Q: The target is a Campylobacter protein of the C_GCAxxG_C_C family: MMSNEEIAQKFAEQNCAQMILARYAQHLGANEAQLMKLGFGLLGGMQEGSVCGAYLAAVLVLGLAYGDDKEKYNANLARFKEIYFKTQKSSICKEVLGHDLSKPDELEVIVQKGLFAKICPCAISDSMRALDQILEFNEN

The starting design is a 67-residue minibinder: GRRSSAERLKEAYRRLVRVYEDPSGSLEEMEEAYEEVKRLAEEQPDDVRAAMILDFAEVFLAAYKRQ

Predicted structure:
């Protein structure tokens, strides 16, 4: 599992959604380059403070794994939520940050308080931990 | 070719991370790297990607000073 420091370092190359998509691309037989394009705009709750990119990427990963089987998809999404929400209070970016990043004054406060660095790595890590368990993913 | 604002910011952040990881790095080098990240991020004041990079850069600088 990546440390919060390793996650922070990767933000030069990948946003939170892209990191999660990239982790499972090969395991699921998906084209990583196409997944990077799909994840490009998902940061910051689609840049609107809406659904967190770490949560959205998990929905997409589960879709890649189980999207042909409604029953399996629903069961595994329920498992994901159970695990994820033990440590995350909401899937909504502005709710977990306590500020609406789509408003310039609030975005400035988020940066001044260091809230991205405090919150986003944990959401990414929690999403990956839940998906690893569900998909029986092994990094070997 | 000419690099975009976004590309310059990413390169500045990579440099900051490299200074942070270098055992022979200095606080002066770290502060210089941080100031470049800040300058470039402030050229895009409403951009969420730039805001995240600046936020993380500030945390790296603070962590470096505590060493």
């Amino acid at each position: 599992m990546m440390s919060n420091e390793e996650i922070a370092q990767k933000f030069a190359e990948q946003n939170c959604a892209q990191m999660i998509l990239a982790r499972y691309a090969q395991h699921l037989g998906a084209n990583e380059a196409q997944l990077m394009k799909l994840g490009f705009g998902l940061l910051g709750g689609m840049q609107e403070g809406s659904v967190c990119g770490a949560y959205l990427a998990a929905v997409l990963v589960l879709g890649l794994a189980y999207g042909d089987d409604k029953e399996k998809y629903n069961a595994n999404l329920a498992r994901f939520k159970e695990i994820y929400f033990k440590t995350q209070k909401s899937s909504i970016c502005k709710e977990v940050l306590g500020h609406d990043l789509s408003k310039p004054d609030e975005l400035e406060v988020i940066v001044q308080k260091g809230l991205f660095a405090k919150i986003c790595p944990c959401a990414i890590s929690d999403s990956m931990r839940a998906l690893d368990q569900i998909l029986e993913f092994n990094e070997n | 070719g000419r690099r975009s604002s976004a590309e310059r910011l990413k390169e500045a952040y990579r440099r900051l991370v490299r200074v942070y990881e270098d055992p022979s790095g200095s606080l002066e080098e770290m502060e210089e790297a941080y100031e470049e990240v800040k300058r470039l991020a402030e050229e895009q004041p409403d951009d969420v990607r730039a805001a995240m990079i600046l936020d993380f850069a500030e945390v790296f600088l603070a962590a470096y000073k505590r060493q």

How does it sit?

A: Its first helix lies along target A8, Q9, A12 and E13. Its third sets M52 and F56 against target F11 and F116, while D55 hydrogen-bonds to the backbone of target L115, F116 and A117. All structures and outcomes here are computed, not measured.

Q: With that as the baseline, is Y to R at position 20 of the binder favourable?

A: It is predicted to be neutral. The first-helix tyrosine only grazes target E5. Arginine forms a salt bridge there, but binder F56 and F60 each lose a contact, perhaps cancelling the gain. The baseline stays.

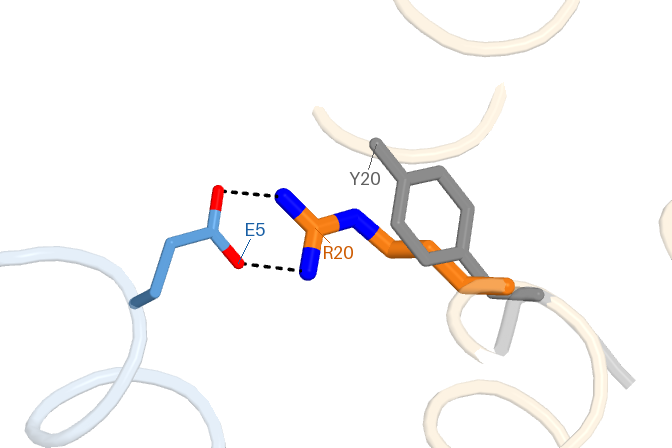
Y to R at position 20 beside target E5, with the old side chain gray, the new one orange and target residues blue. Dashes in these pictures mark polar contacts in a single prediction; only those that persist from model to model count as bonds in the text.

Q: Is a mutant with Y to F at position 20, R to H at 49 and E to K at 58 stronger or weaker?

A: Neither; predicted binding is equivalent. On the third helix, H49 adds a hydrogen bond to target F11's backbone, and K58 bonds to that of target V111 and Q112, without evident benefit. F20 remains peripheral.

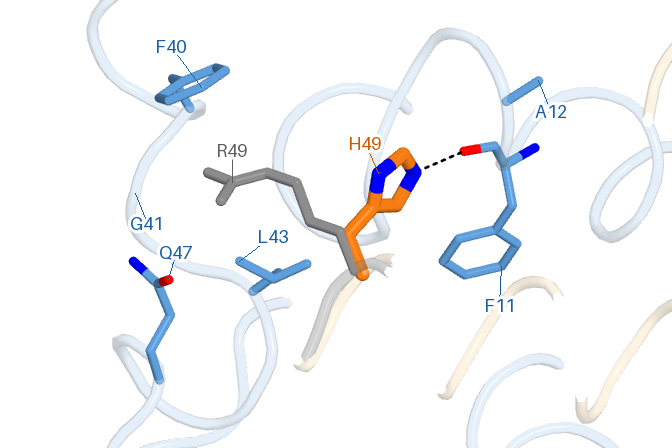
R to H at position 49, near target F11, L43 and Q47.

Q: Does S to A at position 24 give the target a stronger partner?

A: No, an equivalent one in the model. Neither side chain at this loop position makes lasting contact with the target.

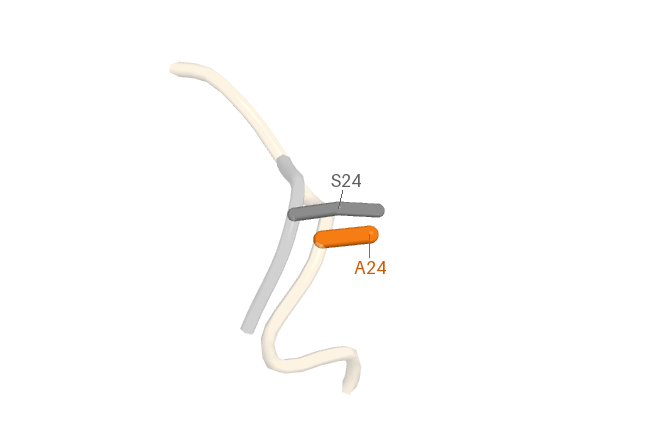
S to A at position 24, with no target residue close enough to draw.

Q: Should R to L at position 49 be carried forward?

A: It is optional, and left out; predicted binding is unaffected. Leucine rests on target L43 as arginine does, suggesting the charge is dispensable.

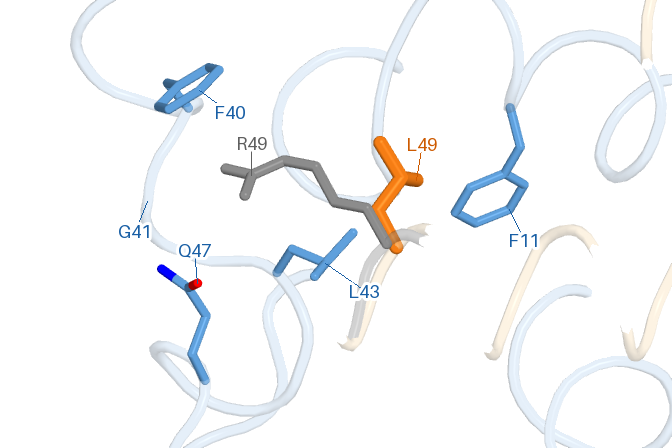
R to L at position 49, near target F11, L43 and Q47.

Q: Could R to Y at position 14, V to I at 48 and R to N at 49 boost binding?

A: No, they reduce predicted binding and are dropped. Y14 trades a salt bridge with target E13 for a hydrogen bond and packing, I48 keeps valine's partners, and the short, polar N49 scarcely reaches target L43. That lost packing may matter, but no replacement is isolated.

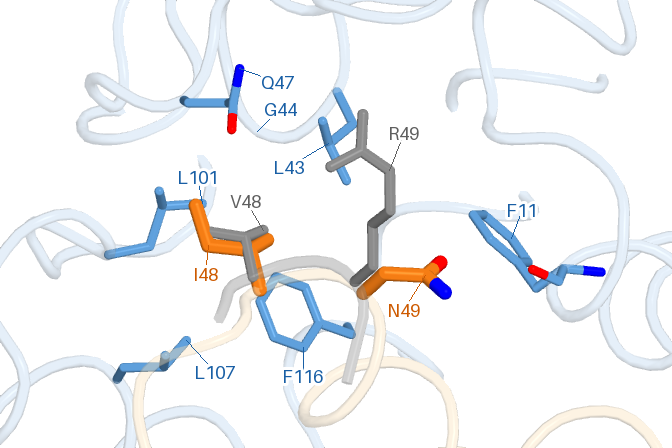
V to I at position 48 and R to N at 49, near target L43, Q47 and L101.

Q: Is complex formation favoured by R to Q at position 14?

A: It is predicted to be unaffected. Glutamine gives up the salt bridge to target E13 and leans on target A12, so that charge pair appears inessential.

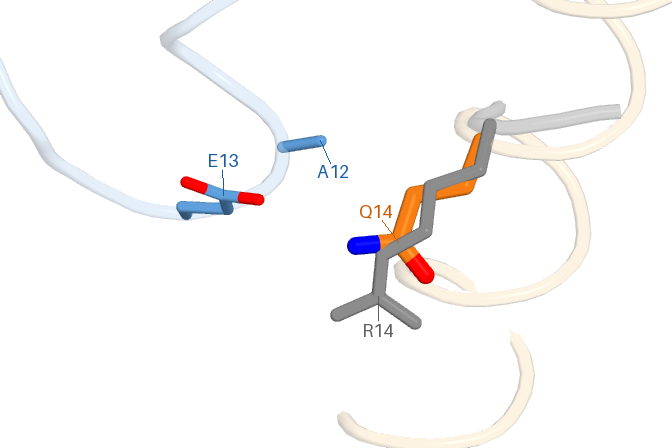
R to Q at position 14, beside target A12 and E13.

Q: Is F to L at position 60 a favourable change?

A: Yes, it is predicted to be favourable, and becomes the baseline. This third-helix phenylalanine spans target E5, A8 and Q9; leucine touches only A8. Binder Y13, Y20 and M52 gain contacts with target F11, Q9 and L43 respectively, though binder K10, V48 and D55 lose some packing. The smaller side chain may let the helices settle better.

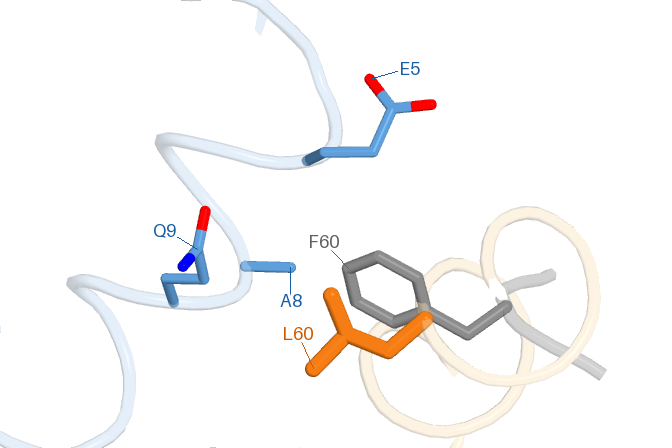
F to L at position 60, beside target E5, A8 and Q9.

Q: Does A to P at position 51 make a stronger or weaker binder?

A: A weaker one by prediction, so it is dropped. Proline still meets target L107, but binder D46 and L54 lose packing, and D55 loses its bond to target L115. Lacking a backbone NH, proline probably distorts the third helix.

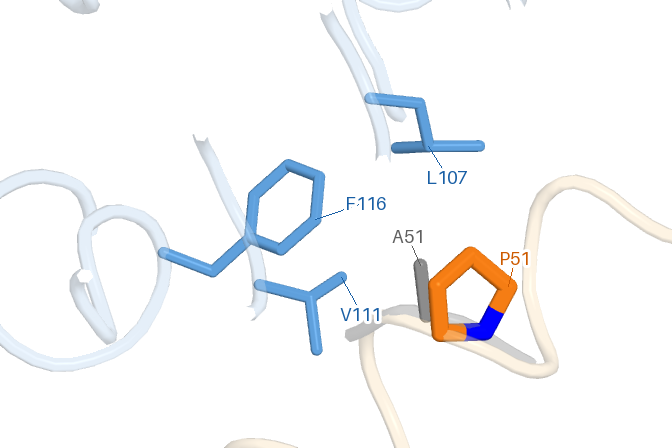
A to P at position 51, near target L107, V111 and F116.

Q: Do R to M at position 14, V to A at 17 and D to E at 55 make a stronger partner?

A: No, a much weaker one in the model. M14 loses the salt bridge to target E13, and A17 no longer reaches target Q9. E55 keeps the backbone bonds, though its extra length might strain the fit. Since losing that bridge is tolerated with glutamine, suspicion leans toward the other two replacements.

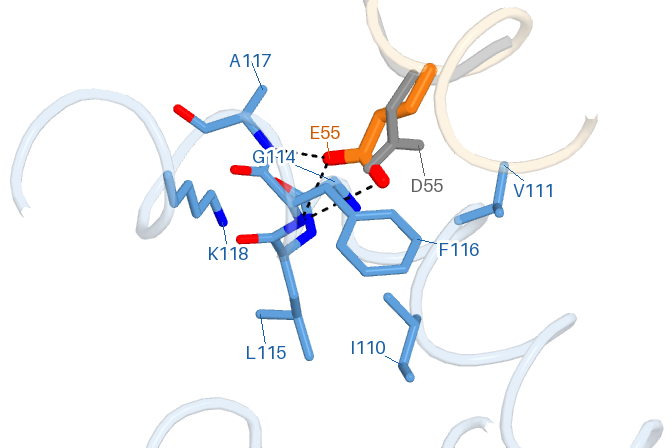
D to E at position 55, near target L115, F116 and A117.

Q: Should Y to H at position 20, L to Q at 54 and A to G at 63 be kept?

A: There is no need; predicted binding is unchanged. H20 swaps packing on target Q9 for hydrogen bonds to Q9 and E5, Q54 still lies against target V111, and G63 largely lets go of target E5. Gains and losses may balance.

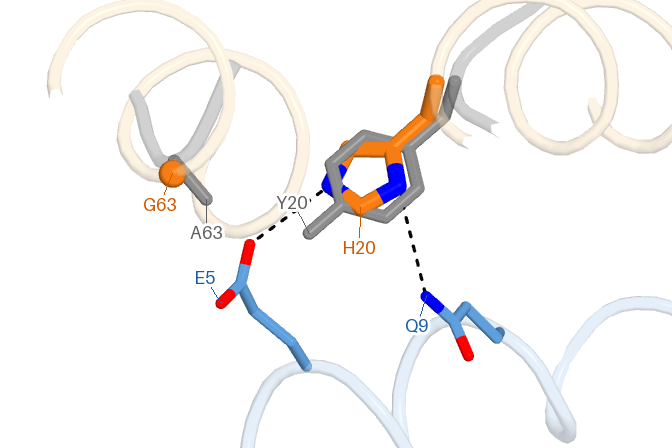
Y to H at position 20 and A to G at 63, near target E5 and Q9.

Q: Could K to L at position 10 boost binding?

A: No, binding is expected to stay level. This first-helix lysine only skims target A12 and E13, and leucine only A12, so there seems little to gain.

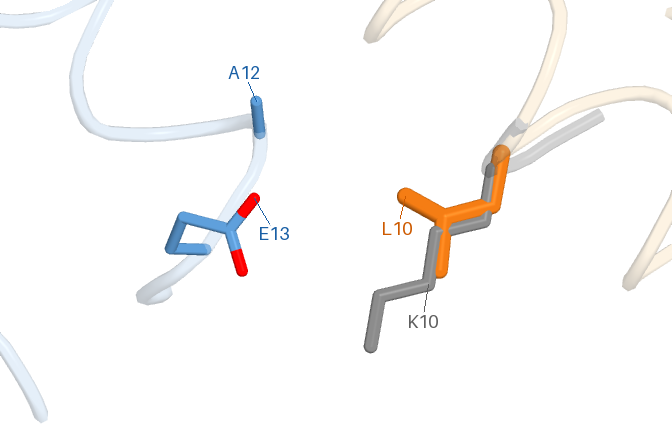
K to L at position 10, near target A12 and E13.

Q: Do K to A at position 10, E to A at 28 and D to G at 46 favour the complex?

A: They leave predicted formation unaffected. Positions 10 and 28 have little or no target contact to lose. In the loop, glycine gives up aspartate's contact with target P104, apparently at little cost.

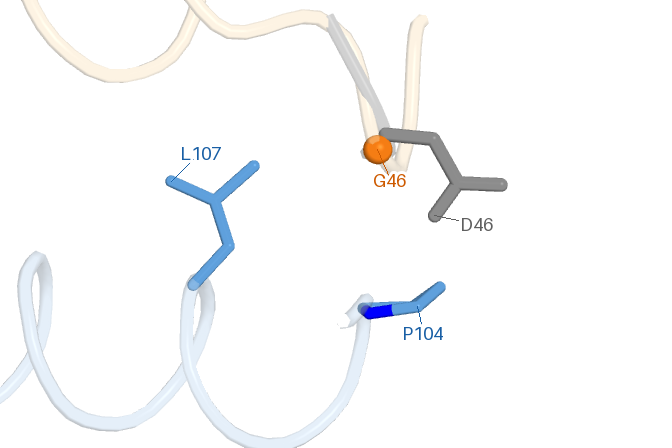
D to G at position 46, near target P104 and L107.

Q: Are K to V at position 10, R to I at 49 and M to I at 52 favourable?

A: No, they are predicted to be strongly unfavourable. The mutant has no reliable placement, so its contacts cannot explain why. In the baseline, flexible M52 fits among target F11, L43 and F116, where branched isoleucine might not, but all three replacements are β-branched and none is isolated.

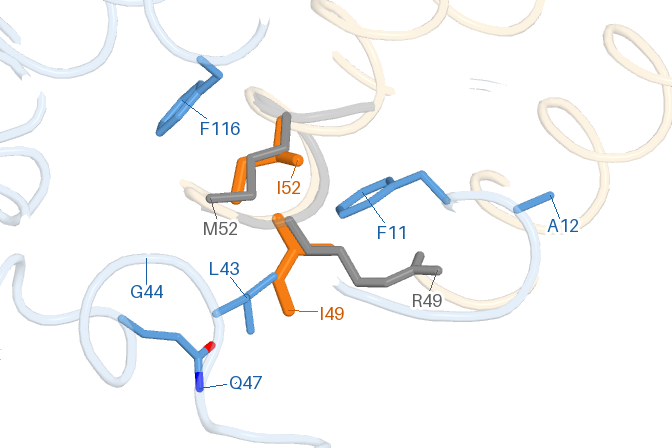
R to I at position 49 and M to I at 52, overlaid on the baseline's pose near target F11, L43 and F116.

Q: Is a mutant with E to H at position 21, D to L at 47 and A to T at 63 stronger or weaker?

A: Far weaker, by prediction. H21 keeps the hydrogen bond to target Q9, L47 stays marginal, and T63 loosens from target E5. Binder Y13 shifts from target F11 to A8, and binder Y20 and D46 lose packing. These modest changes do not explain so large a drop.

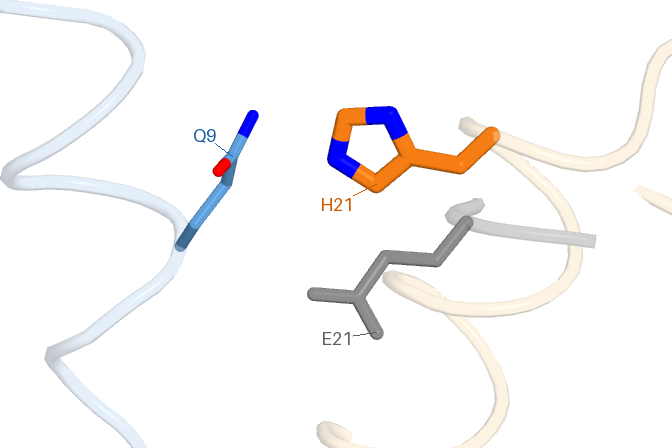
E to H at position 21, beside target Q9.

Q: Do E to N at position 21, D to G at 46 and V to F at 59 give a stronger partner?

A: Yes, a stronger one in the model, and all three enter the baseline. Valine touches only target N4, whereas the broad F59 ring covers target N4, E5, A8 and A117. N21 keeps the bond to target Q9, which binder L60 now also reaches. G46 releases target P104, and binder R66 loses a salt bridge to target E5. The ring plausibly drives the gain, though it is never tried alone.

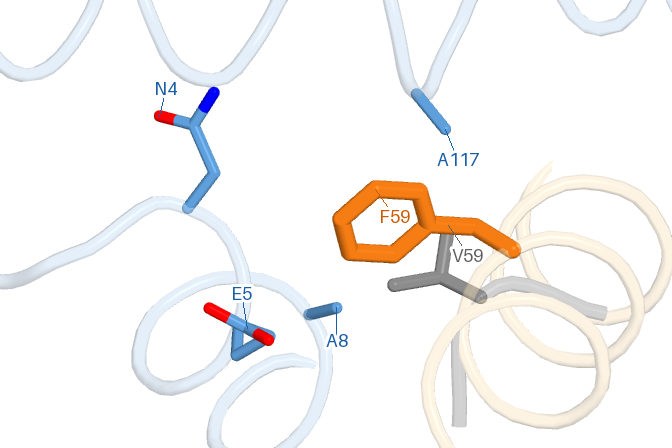
V to F at position 59, against target N4, E5, A8 and A117.

Q: Should A to F at position 63 be carried forward?

A: It is optional, and left out; predicted binding holds steady. Phenylalanine turns a glancing contact with target E5 into packing, which binder Y20 joins, but covering a charged side chain probably earns little.

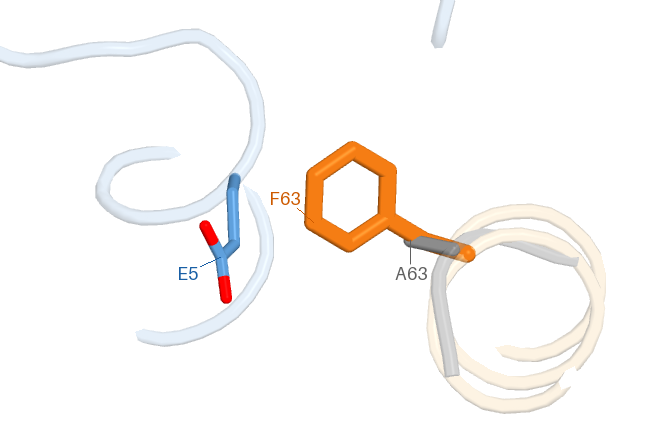
A to F at position 63, beside target E5.

Q: Which design is best overall?

A: The one with N21, G46, F59 and L60, predicted to bind far better than the start: GRRSSAERLKEAYRRLVRVYNDPSGSLEEMEEAYEEVKRLAEEQPGDVRAAMILDFAEFLLAAYKRQ

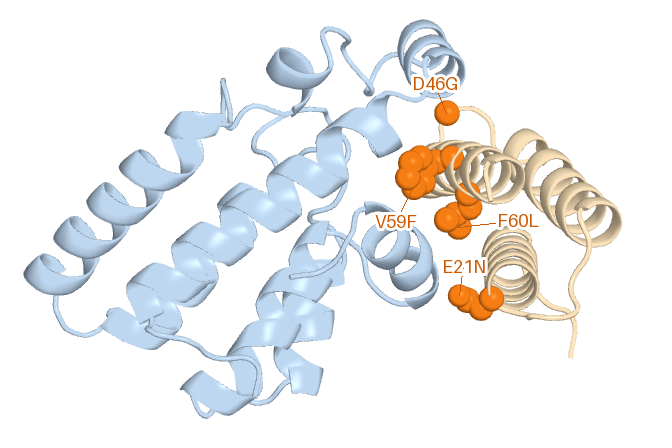
The final complex, with the target pale blue, the binder pale orange and side chains that differ from the start as orange spheres.

Q: What does this target want from a binder?

A: The predictions favor an unbroken third helix, with hydrophobic M52 and F56 around target F11, and D55's short carboxylate against the backbone of target L115 to A117. They favor leucine over phenylalanine at binder position 60, and probably an aromatic ring at 59. On the first helix, Y13 supplies packing and a backbone hydrogen bond, while V17 and a polar residue at 21 hold target Q9.

Binder positions 10, 14, 20, 24, 49 and 63 each tolerate some change, and extra polar contacts at the rim bring no clear predicted gain. Avoid proline at 51, and be wary of isoleucine at 52, glutamate at 55 and alanine at 17, although those three appear only alongside other replacements.